# Designing a nanobody against a LysR-family regulator

The target, a LysR-family transcriptional regulator from Thomasclavelia (possibly a single domain): MNIRNLEYFIKVVDTNSFTKAAEELFISQSAISQQIKALEDELCFPLMIRNRKGFELTQAGKYLYIEGKNIIANIKEIENHATCISKNNNKELKKPLEYLALNILK

The starting nanobody, numbered sequentially along its chain: QVQLQESGGGLVQAGGSLRLSCAASGTIFKKSDNGWYRQAPGKERELVAGIFGPGFTFYADSVKSRFTISRDNAKNTVYLQMNSLKPEDTAVYYCAAYDGGPSYLSYWGQGTQVTVSS

Folding the sequences together gives this model.
Amino acid sequence: MNIRNLEYFIKVVDTNSFTKAAEELFISQSAISQQIKALEDELCFPLMIRNRKGFELTQAGKYLYIEGKNIIANIKEIENHATCISKNNNKELKKPLEYLALNILK
Amino acid sequence: QVQLQESGGGLVQAGGSLRLSCAASGTIFKKSDNGWYRQAPGKERELVAGIFGPGFTFYADSVKSRFTISRDNAKNTVYLQMNSLKPEDTAVYYCAAYDGGPSYLSYWGQGTQVTVSS
Repeated sequence: MNIRNLEYFIKVVDTNSFTKAAEELFISQSAISQQIKALEDELCFPLMIRNRKGFELTQAGKYLYIEGKNIIANIKEIENHATCISKNNNKELKKPLEYLALNILK
Repeated sequence: QVQLQESGGGLVQAGGSLRLSCAASGTIFKKSDNGWYRQAPGKERELVAGIFGPGFTFYADSVKSRFTISRDNAKNTVYLQMNSLKPEDTAVYYCAAYDGGPSYLSYWGQGTQVTVSS
């Protein structure tokens, strides 16, 4: 799964708008739409259903939105800790590492 | 830092109801996402219910129609109303909160035990 396409999907859900998400990410609306379609094609199931008033999330789309946000947050925290270790700074481990360990042990 | 505190767990007979609360301390979450997770002994932790800033909700199929997630922004509190409880709902319940931005932050409570007796 491409992390960048997951972030685009999350942004569209957060803003409830392909157009607004595209503006905030400084890319075209067609590019976001294509990247989300590419994600759905890779997964082999839809995350969204388009309708007259925008879109609705599928059950899988809702799940991926919530758990995808968890995973991205943990990745960013790992990067922060690795940066601190590389600079030989004092370490202050945070709860996100505990969360990641719990998810892995599932 | 932000802290989440669950309350409302306990022992209840099958068919009964409980309402879990998750109070947040600190200056977060005008538009945050919130979730409830549960973990029974020997089982994987699962997402039970979620409420998204845009107004979407999620329920796991095992709790659909029996559980309701809600949020009171004035009290900075998220609730999980659990009706028609079954012994299979016995678990430690955790609340979670997310910042919703591109640099997502995760906050977790310590958990509250729910035990459903037959």

All structures and binding effects described here are computed predictions, not measurements.

## Round 1

What does p.Phe58Trp do in the binder's CDR2?

Result: It is expected to reduce affinity and is dropped. Phe58 rests against target Gln59, Lys62, Tyr63 and Ile66. The larger ring yields no reliable binding pose, so the cause is unclear.

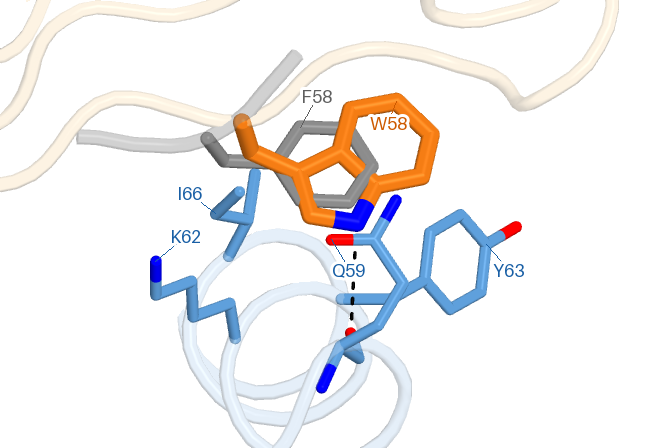
Binder p.Phe58Trp (old side chain gray, new orange) with target Gln59, Lys62, Tyr63 and Ile66 (blue). The close-ups each come from a single predicted structure, whose polar contacts are dashed; the discussion ignores those that don't recur across predictions.

## Round 2

How do p.Asp33Tyr in CDR1 and p.Ser106Gly in CDR3 fare together?

Result: The pair is expected to reduce affinity sharply and is discarded. Asp33 hydrogen-bonds to target Tyr65 and forms a salt bridge with Lys69, while Ser106 grazes Asn70 and Ala73. The variant cannot be placed reliably, and either substitution could be responsible.

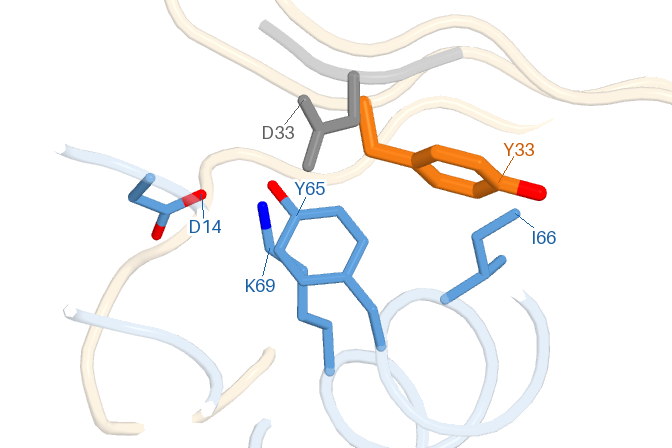
Binder p.Asp33Tyr, overlaid on the earlier pose, with target Asp14, Tyr65, Ile66 and Lys69.

## Round 3

What happens with p.Asp33Ala in CDR1?

Result: This substitution is expected to enhance affinity and enters the baseline. Asp33 sat near the target's likewise negative Asp14, and relieving that repulsion may outweigh losing its hydrogen bond and salt bridge. Ala33 rests on target Tyr65, while binder Phe52 gains contact with target Val13 and Leu57.

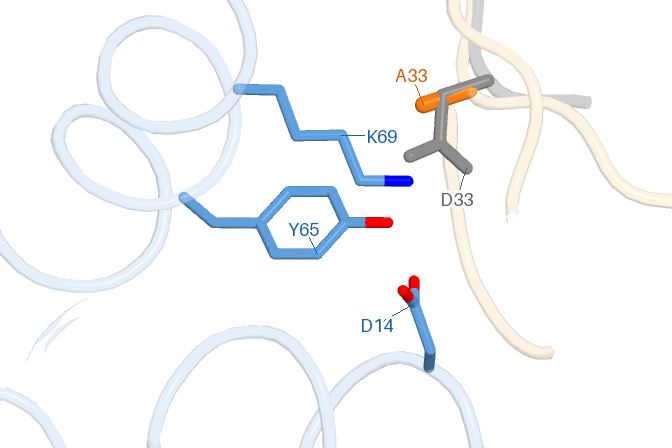
Binder p.Asp33Ala with target Asp14, Tyr65 and Lys69.

## Round 4

What follows from combining p.Thr57Ala in CDR2 with p.Ser103Tyr in CDR3?

Result: Together they are expected to reduce affinity, so neither stays. Ala57 retains the backbone hydrogen bond to target Lys62, but Tyr103 finds no steady partner where serine brushed Lys76. Binder Phe56 and Phe58 lose touch with target Val13 and Ile66, respectively. Neither substitution can be singled out.

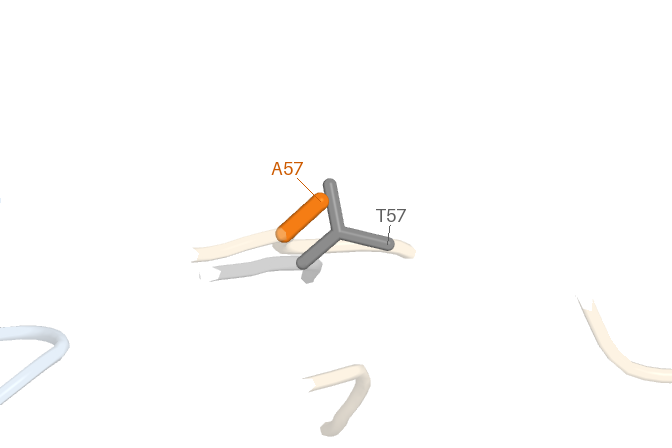
Binder p.Thr57Ala, with no target residue near enough to draw.

## Round 5

How does CDR2 respond to p.Pro54Glu with p.Phe58Gln?

Result: The combination is expected to reduce affinity greatly and is set aside. Pro54 touched target Asn16, and Phe58 covered Gln59, Lys62, Tyr63 and Ile66. No dependable pose emerges. Trading either ring for a flexible polar chain could explain the loss.

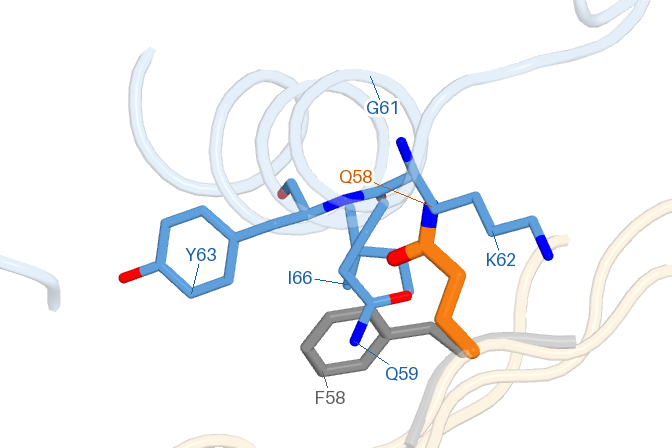
Binder p.Phe58Gln, overlaid on the earlier pose, with target Gln59, Lys62, Tyr63 and Ile66.

## Round 6

What is the effect of p.Tyr104Leu in CDR3?

Result: Leucine is expected to reduce affinity, so tyrosine remains. Tyr104 spans target Ile10, Lys69, Ile72, Ala73 and Lys76, whereas leucine reaches only Lys76. This patch probably needs a ring's breadth as well as hydrophobicity.

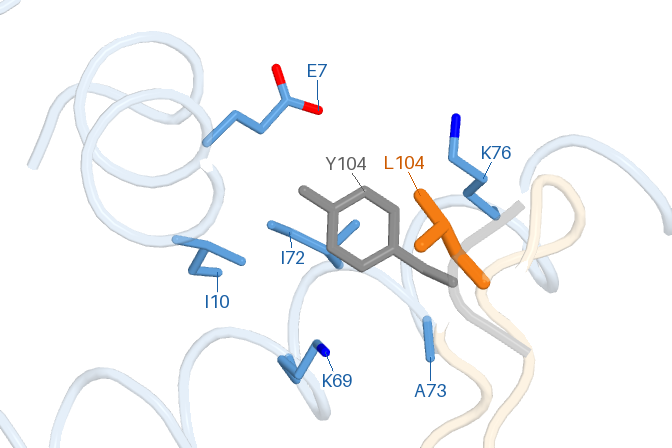
Binder p.Tyr104Leu with target Ile10, Lys69, Ile72, Ala73 and Lys76.

## Round 7

What comes of pairing p.Gly50Phe and p.Pro54Leu in CDR2?

Result: They are expected to reduce affinity severely, leaving the baseline unchanged. Gly50 skims target Ile66 and Pro54 meets Asn16, but the variant's placement is uncertain. Crowding at position 50 is plausible, though losing proline may also matter.

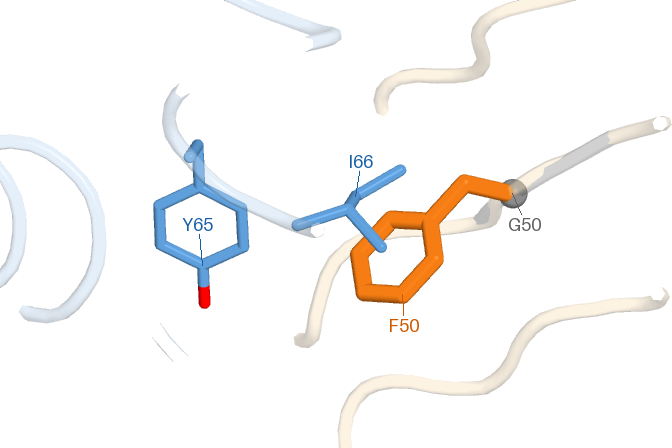
Binder p.Gly50Phe, overlaid on the earlier pose, with target Tyr65 and Ile66.

## Round 8

What does p.Phe58Trp do in a baseline carrying Ala33?

Result: Here it is expected to enhance affinity and is kept. Tryptophan gives up target Ile66 but holds Gln59, Lys62 and Tyr63, and hydrogen-bonds to the Gln59 backbone, which phenylalanine's ring cannot do. Binder Leu47 gains target Tyr63, though Ala33, Pro54 and Phe56 lose contacts. Only position 33 differs from round 1, suggesting that the benefit depends on context.

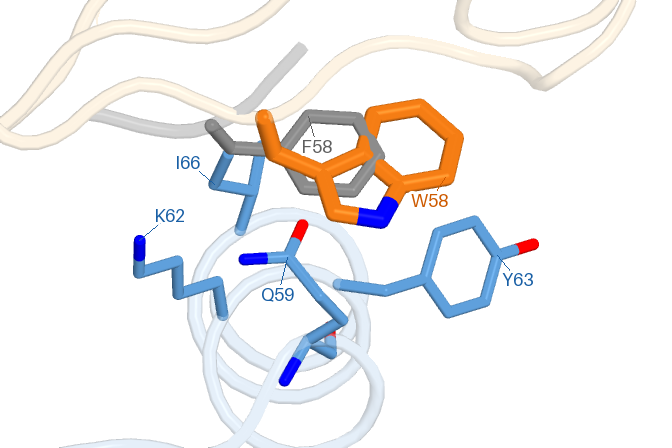
Binder p.Phe58Trp with target Gln59, Lys62, Tyr63 and Ile66.

## Round 9

How does p.Tyr98Lys in CDR3 compare with the baseline?

Result: It is expected to reduce affinity sharply and is rejected. Like tyrosine, lysine lies against target Lys69 and Asn70, and it adds a hydrogen bond to Asn70. These contacts do not explain the drop; losing the ring or placing positive charge beside Lys69 might.

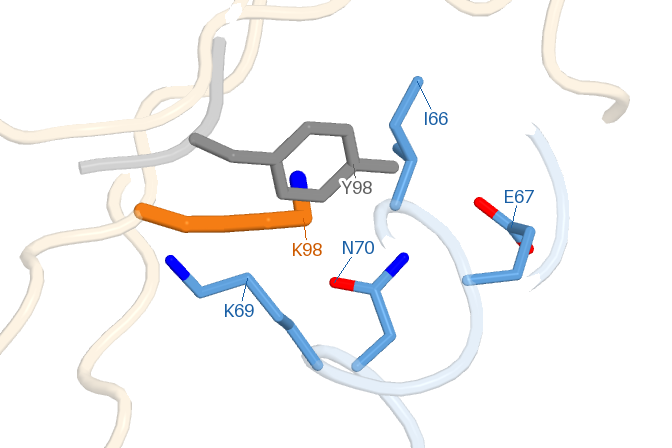
Binder p.Tyr98Lys with target Ile66, Glu67, Lys69 and Asn70.

## Round 10

What does p.Ser106Arg bring to CDR3?

Result: Arginine is expected to enhance affinity and joins the baseline. Serine only brushed target Ala73. Arginine lies across it, hydrogen-bonds to Asn70 and Asn74, and forms a salt bridge with Glu77. Its length and positive charge appear to suit this polar stretch of helix.

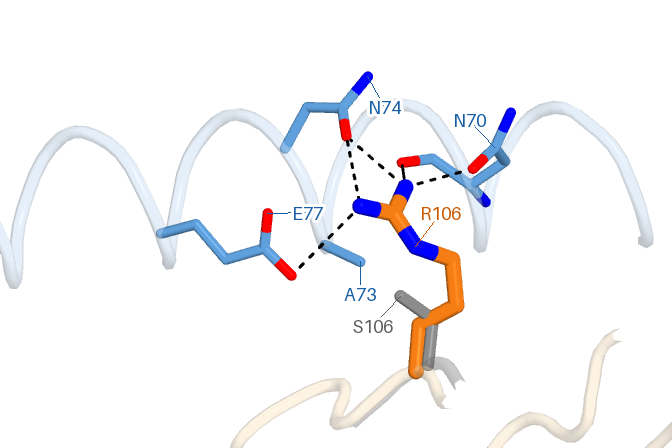
Binder p.Ser106Arg with target Asn70, Ala73, Asn74 and Glu77.

## Round 11

What about p.Tyr98Val in CDR3?

Result: Valine is expected to reduce affinity greatly, and Tyr98 stays. The model no longer settles on a trustworthy pose. A short, branched side chain probably cannot replace the ring against target Lys69 and Asn70.

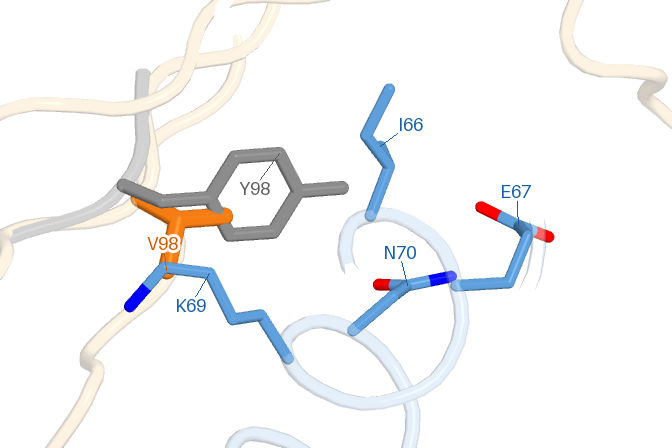
Binder p.Tyr98Val, overlaid on the earlier pose, with target Ile66, Glu67, Lys69 and Asn70.

## Round 12

How does p.Ala33Ser in CDR1 fare?

Result: It is expected to reduce affinity, so alanine is retained. Serine hydrogen-bonds to target Tyr65 and Lys69, which alanine only grazes in this baseline. As with aspartate, those bonds may not repay the cost of stripping water from a polar group.

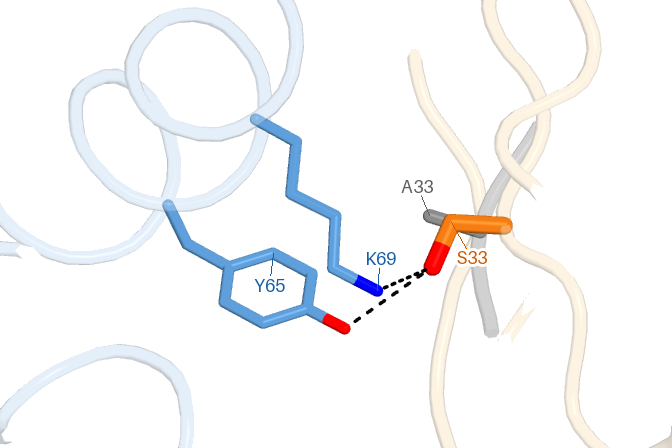
Binder p.Ala33Ser with target Tyr65 and Lys69.

## Round 13

What happens with p.Phe52Arg in CDR2?

Result: This change is expected to reduce affinity severely and is dropped. Phe52 nestles among target Val13, Leu57, Lys62, Tyr65 and Ile66. Arginine gives no credible pose, probably because this largely hydrophobic site accommodates charge poorly.

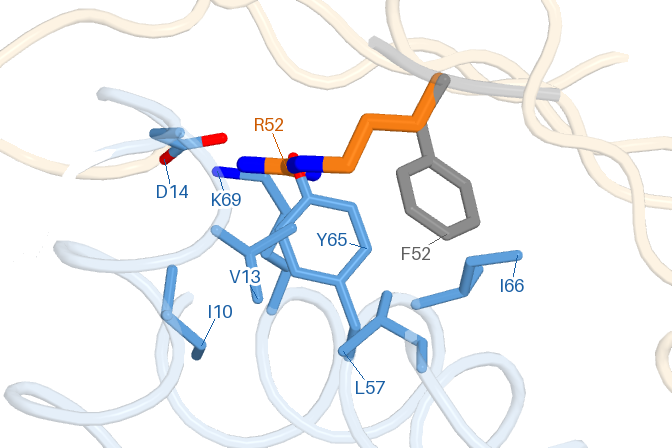
Binder p.Phe52Arg, overlaid on the earlier pose, with target Val13, Leu57, Tyr65 and Ile66.

## Round 14

What is the effect of p.Ser32Ile in CDR1?

Result: Isoleucine is expected to reduce affinity greatly, so serine remains. Ser32 hydrogen-bonds to target Asp14, Tyr65 and Lys69, whereas isoleucine merely leans on Lys69. Unlike its neighbor at 33, this position seems to need a small polar group.

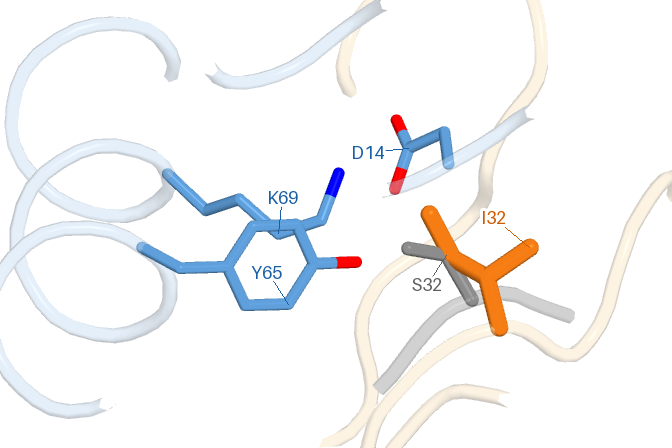
Binder p.Ser32Ile with target Asp14, Tyr65 and Lys69.

## Round 15

How do p.Tyr98Phe and p.Ser103His act together in CDR3?

Result: The pair is expected to enhance affinity, and both enter the baseline. Phe98 keeps target Lys69 and Asn70 and adds Ile66, while His103, like serine, only skims Lys76. The added hydrophobic contact may help, but neither substitution is tested alone.

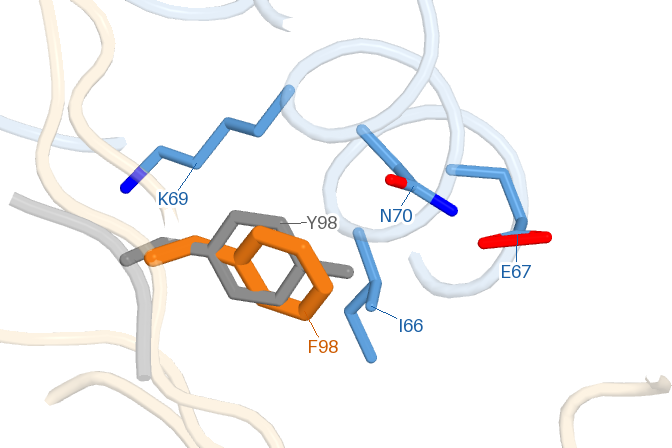
Binder p.Tyr98Phe with target Ile66, Glu67, Lys69 and Asn70.

## Round 16

What does p.Trp58His do in CDR2?

Result: Histidine is expected to reduce affinity and is not kept. It still touches target Lys62 and Tyr63 but loses Gln59, including the hydrogen bond, perhaps for lack of reach. Among other shifts, binder Thr57 loses its backbone bond to target Lys62.

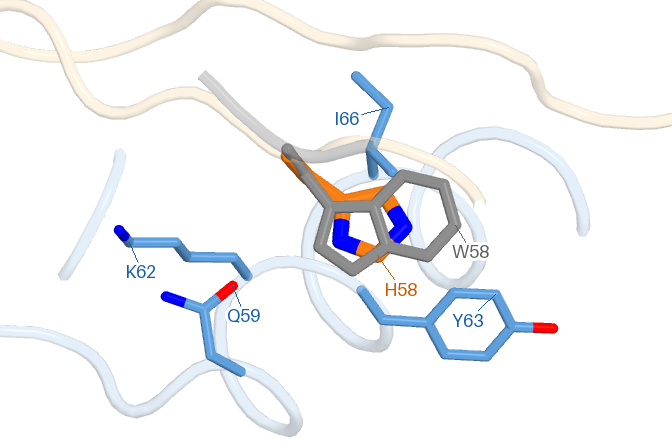
Binder p.Trp58His with target Gln59, Lys62, Tyr63 and Ile66.

## Round 17

What follows from p.Leu105Tyr in CDR3?

Result: It is expected to leave affinity about the same, and the baseline stands. Neither side chain engages the target consistently. A new backbone hydrogen bond from binder Asp99 to target Lys69 brings no evident benefit.

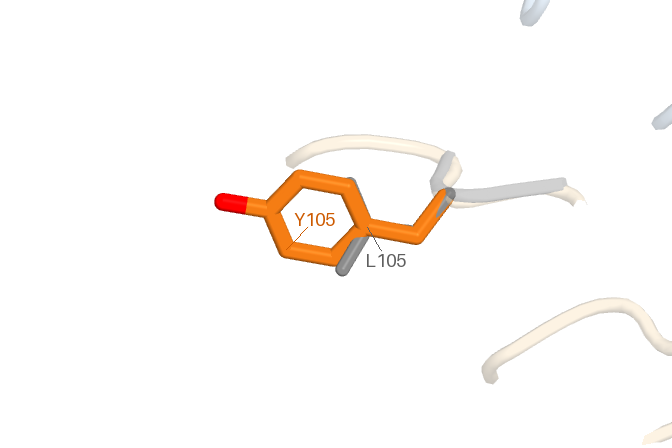
Binder p.Leu105Tyr, with no target residue near enough to draw.

## Round 18

How does p.Gly50Ile in CDR2 fare?

Result: It is expected to reduce affinity sharply and is discarded. Gly50 lightly touches target Ile66, and isoleucine leaves the binding pose unresolved. Consistent with round 7, there may be little room for a bulky side chain.

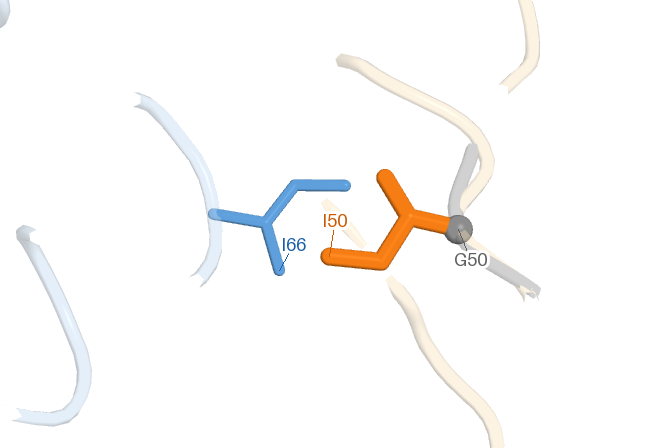
Binder p.Gly50Ile, overlaid on the earlier pose, with target Ile66.

## The resulting design

The best design, from round 15, carries p.Asp33Ala, p.Phe58Trp, p.Tyr98Phe, p.Ser103His and p.Ser106Arg. Its interface is modelled with confidence, and it is expected to bind far better than the start.

Its sequence: QVQLQESGGGLVQAGGSLRLSCAASGTIFKKSANGWYRQAPGKERELVAGIFGPGFTWYADSVKSRFTISRDNAKNTVYLQMNSLKPEDTAVYYCAAFDGGPHYLRYWGQGTQVTVSS

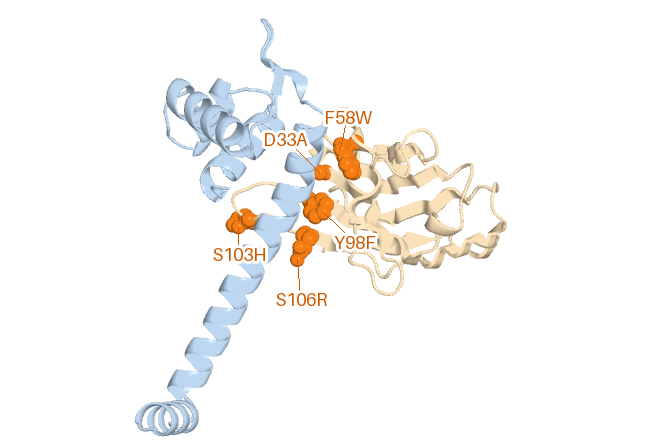
The final complex, with the target pale blue, the binder pale orange and substituted side chains as orange spheres.

## What this target wants from a binder

The predictions favor aromatic side chains along the target helix running from Gln59 to Glu77. Binder Phe52 fills the hydrophobic site around target Val13, Leu57, Tyr65 and Ile66. Trp58, favored alongside Ala33, bonds to the target's Gln59 backbone. Phe98 covers target Ile66, Lys69 and Asn70, and Tyr104 spreads over Ile10, Ile72 and Lys76.

Around these rings, the models prefer a long, positive arginine at binder position 106 to reach target Glu77, a small polar serine at 32, alanine at 33 and glycine at 50. Binder Tyr37, Leu47 and the Thr57 backbone add support at target Glu67, Ile66 and Lys62, respectively.

The predictions argue against bulk at binder positions 32 and 50, aspartate or serine at 33, histidine at 58, and replacing the rings at 52, 98 or 104 with nonaromatic side chains. An extra hydrogen bond does not by itself ensure better predicted affinity.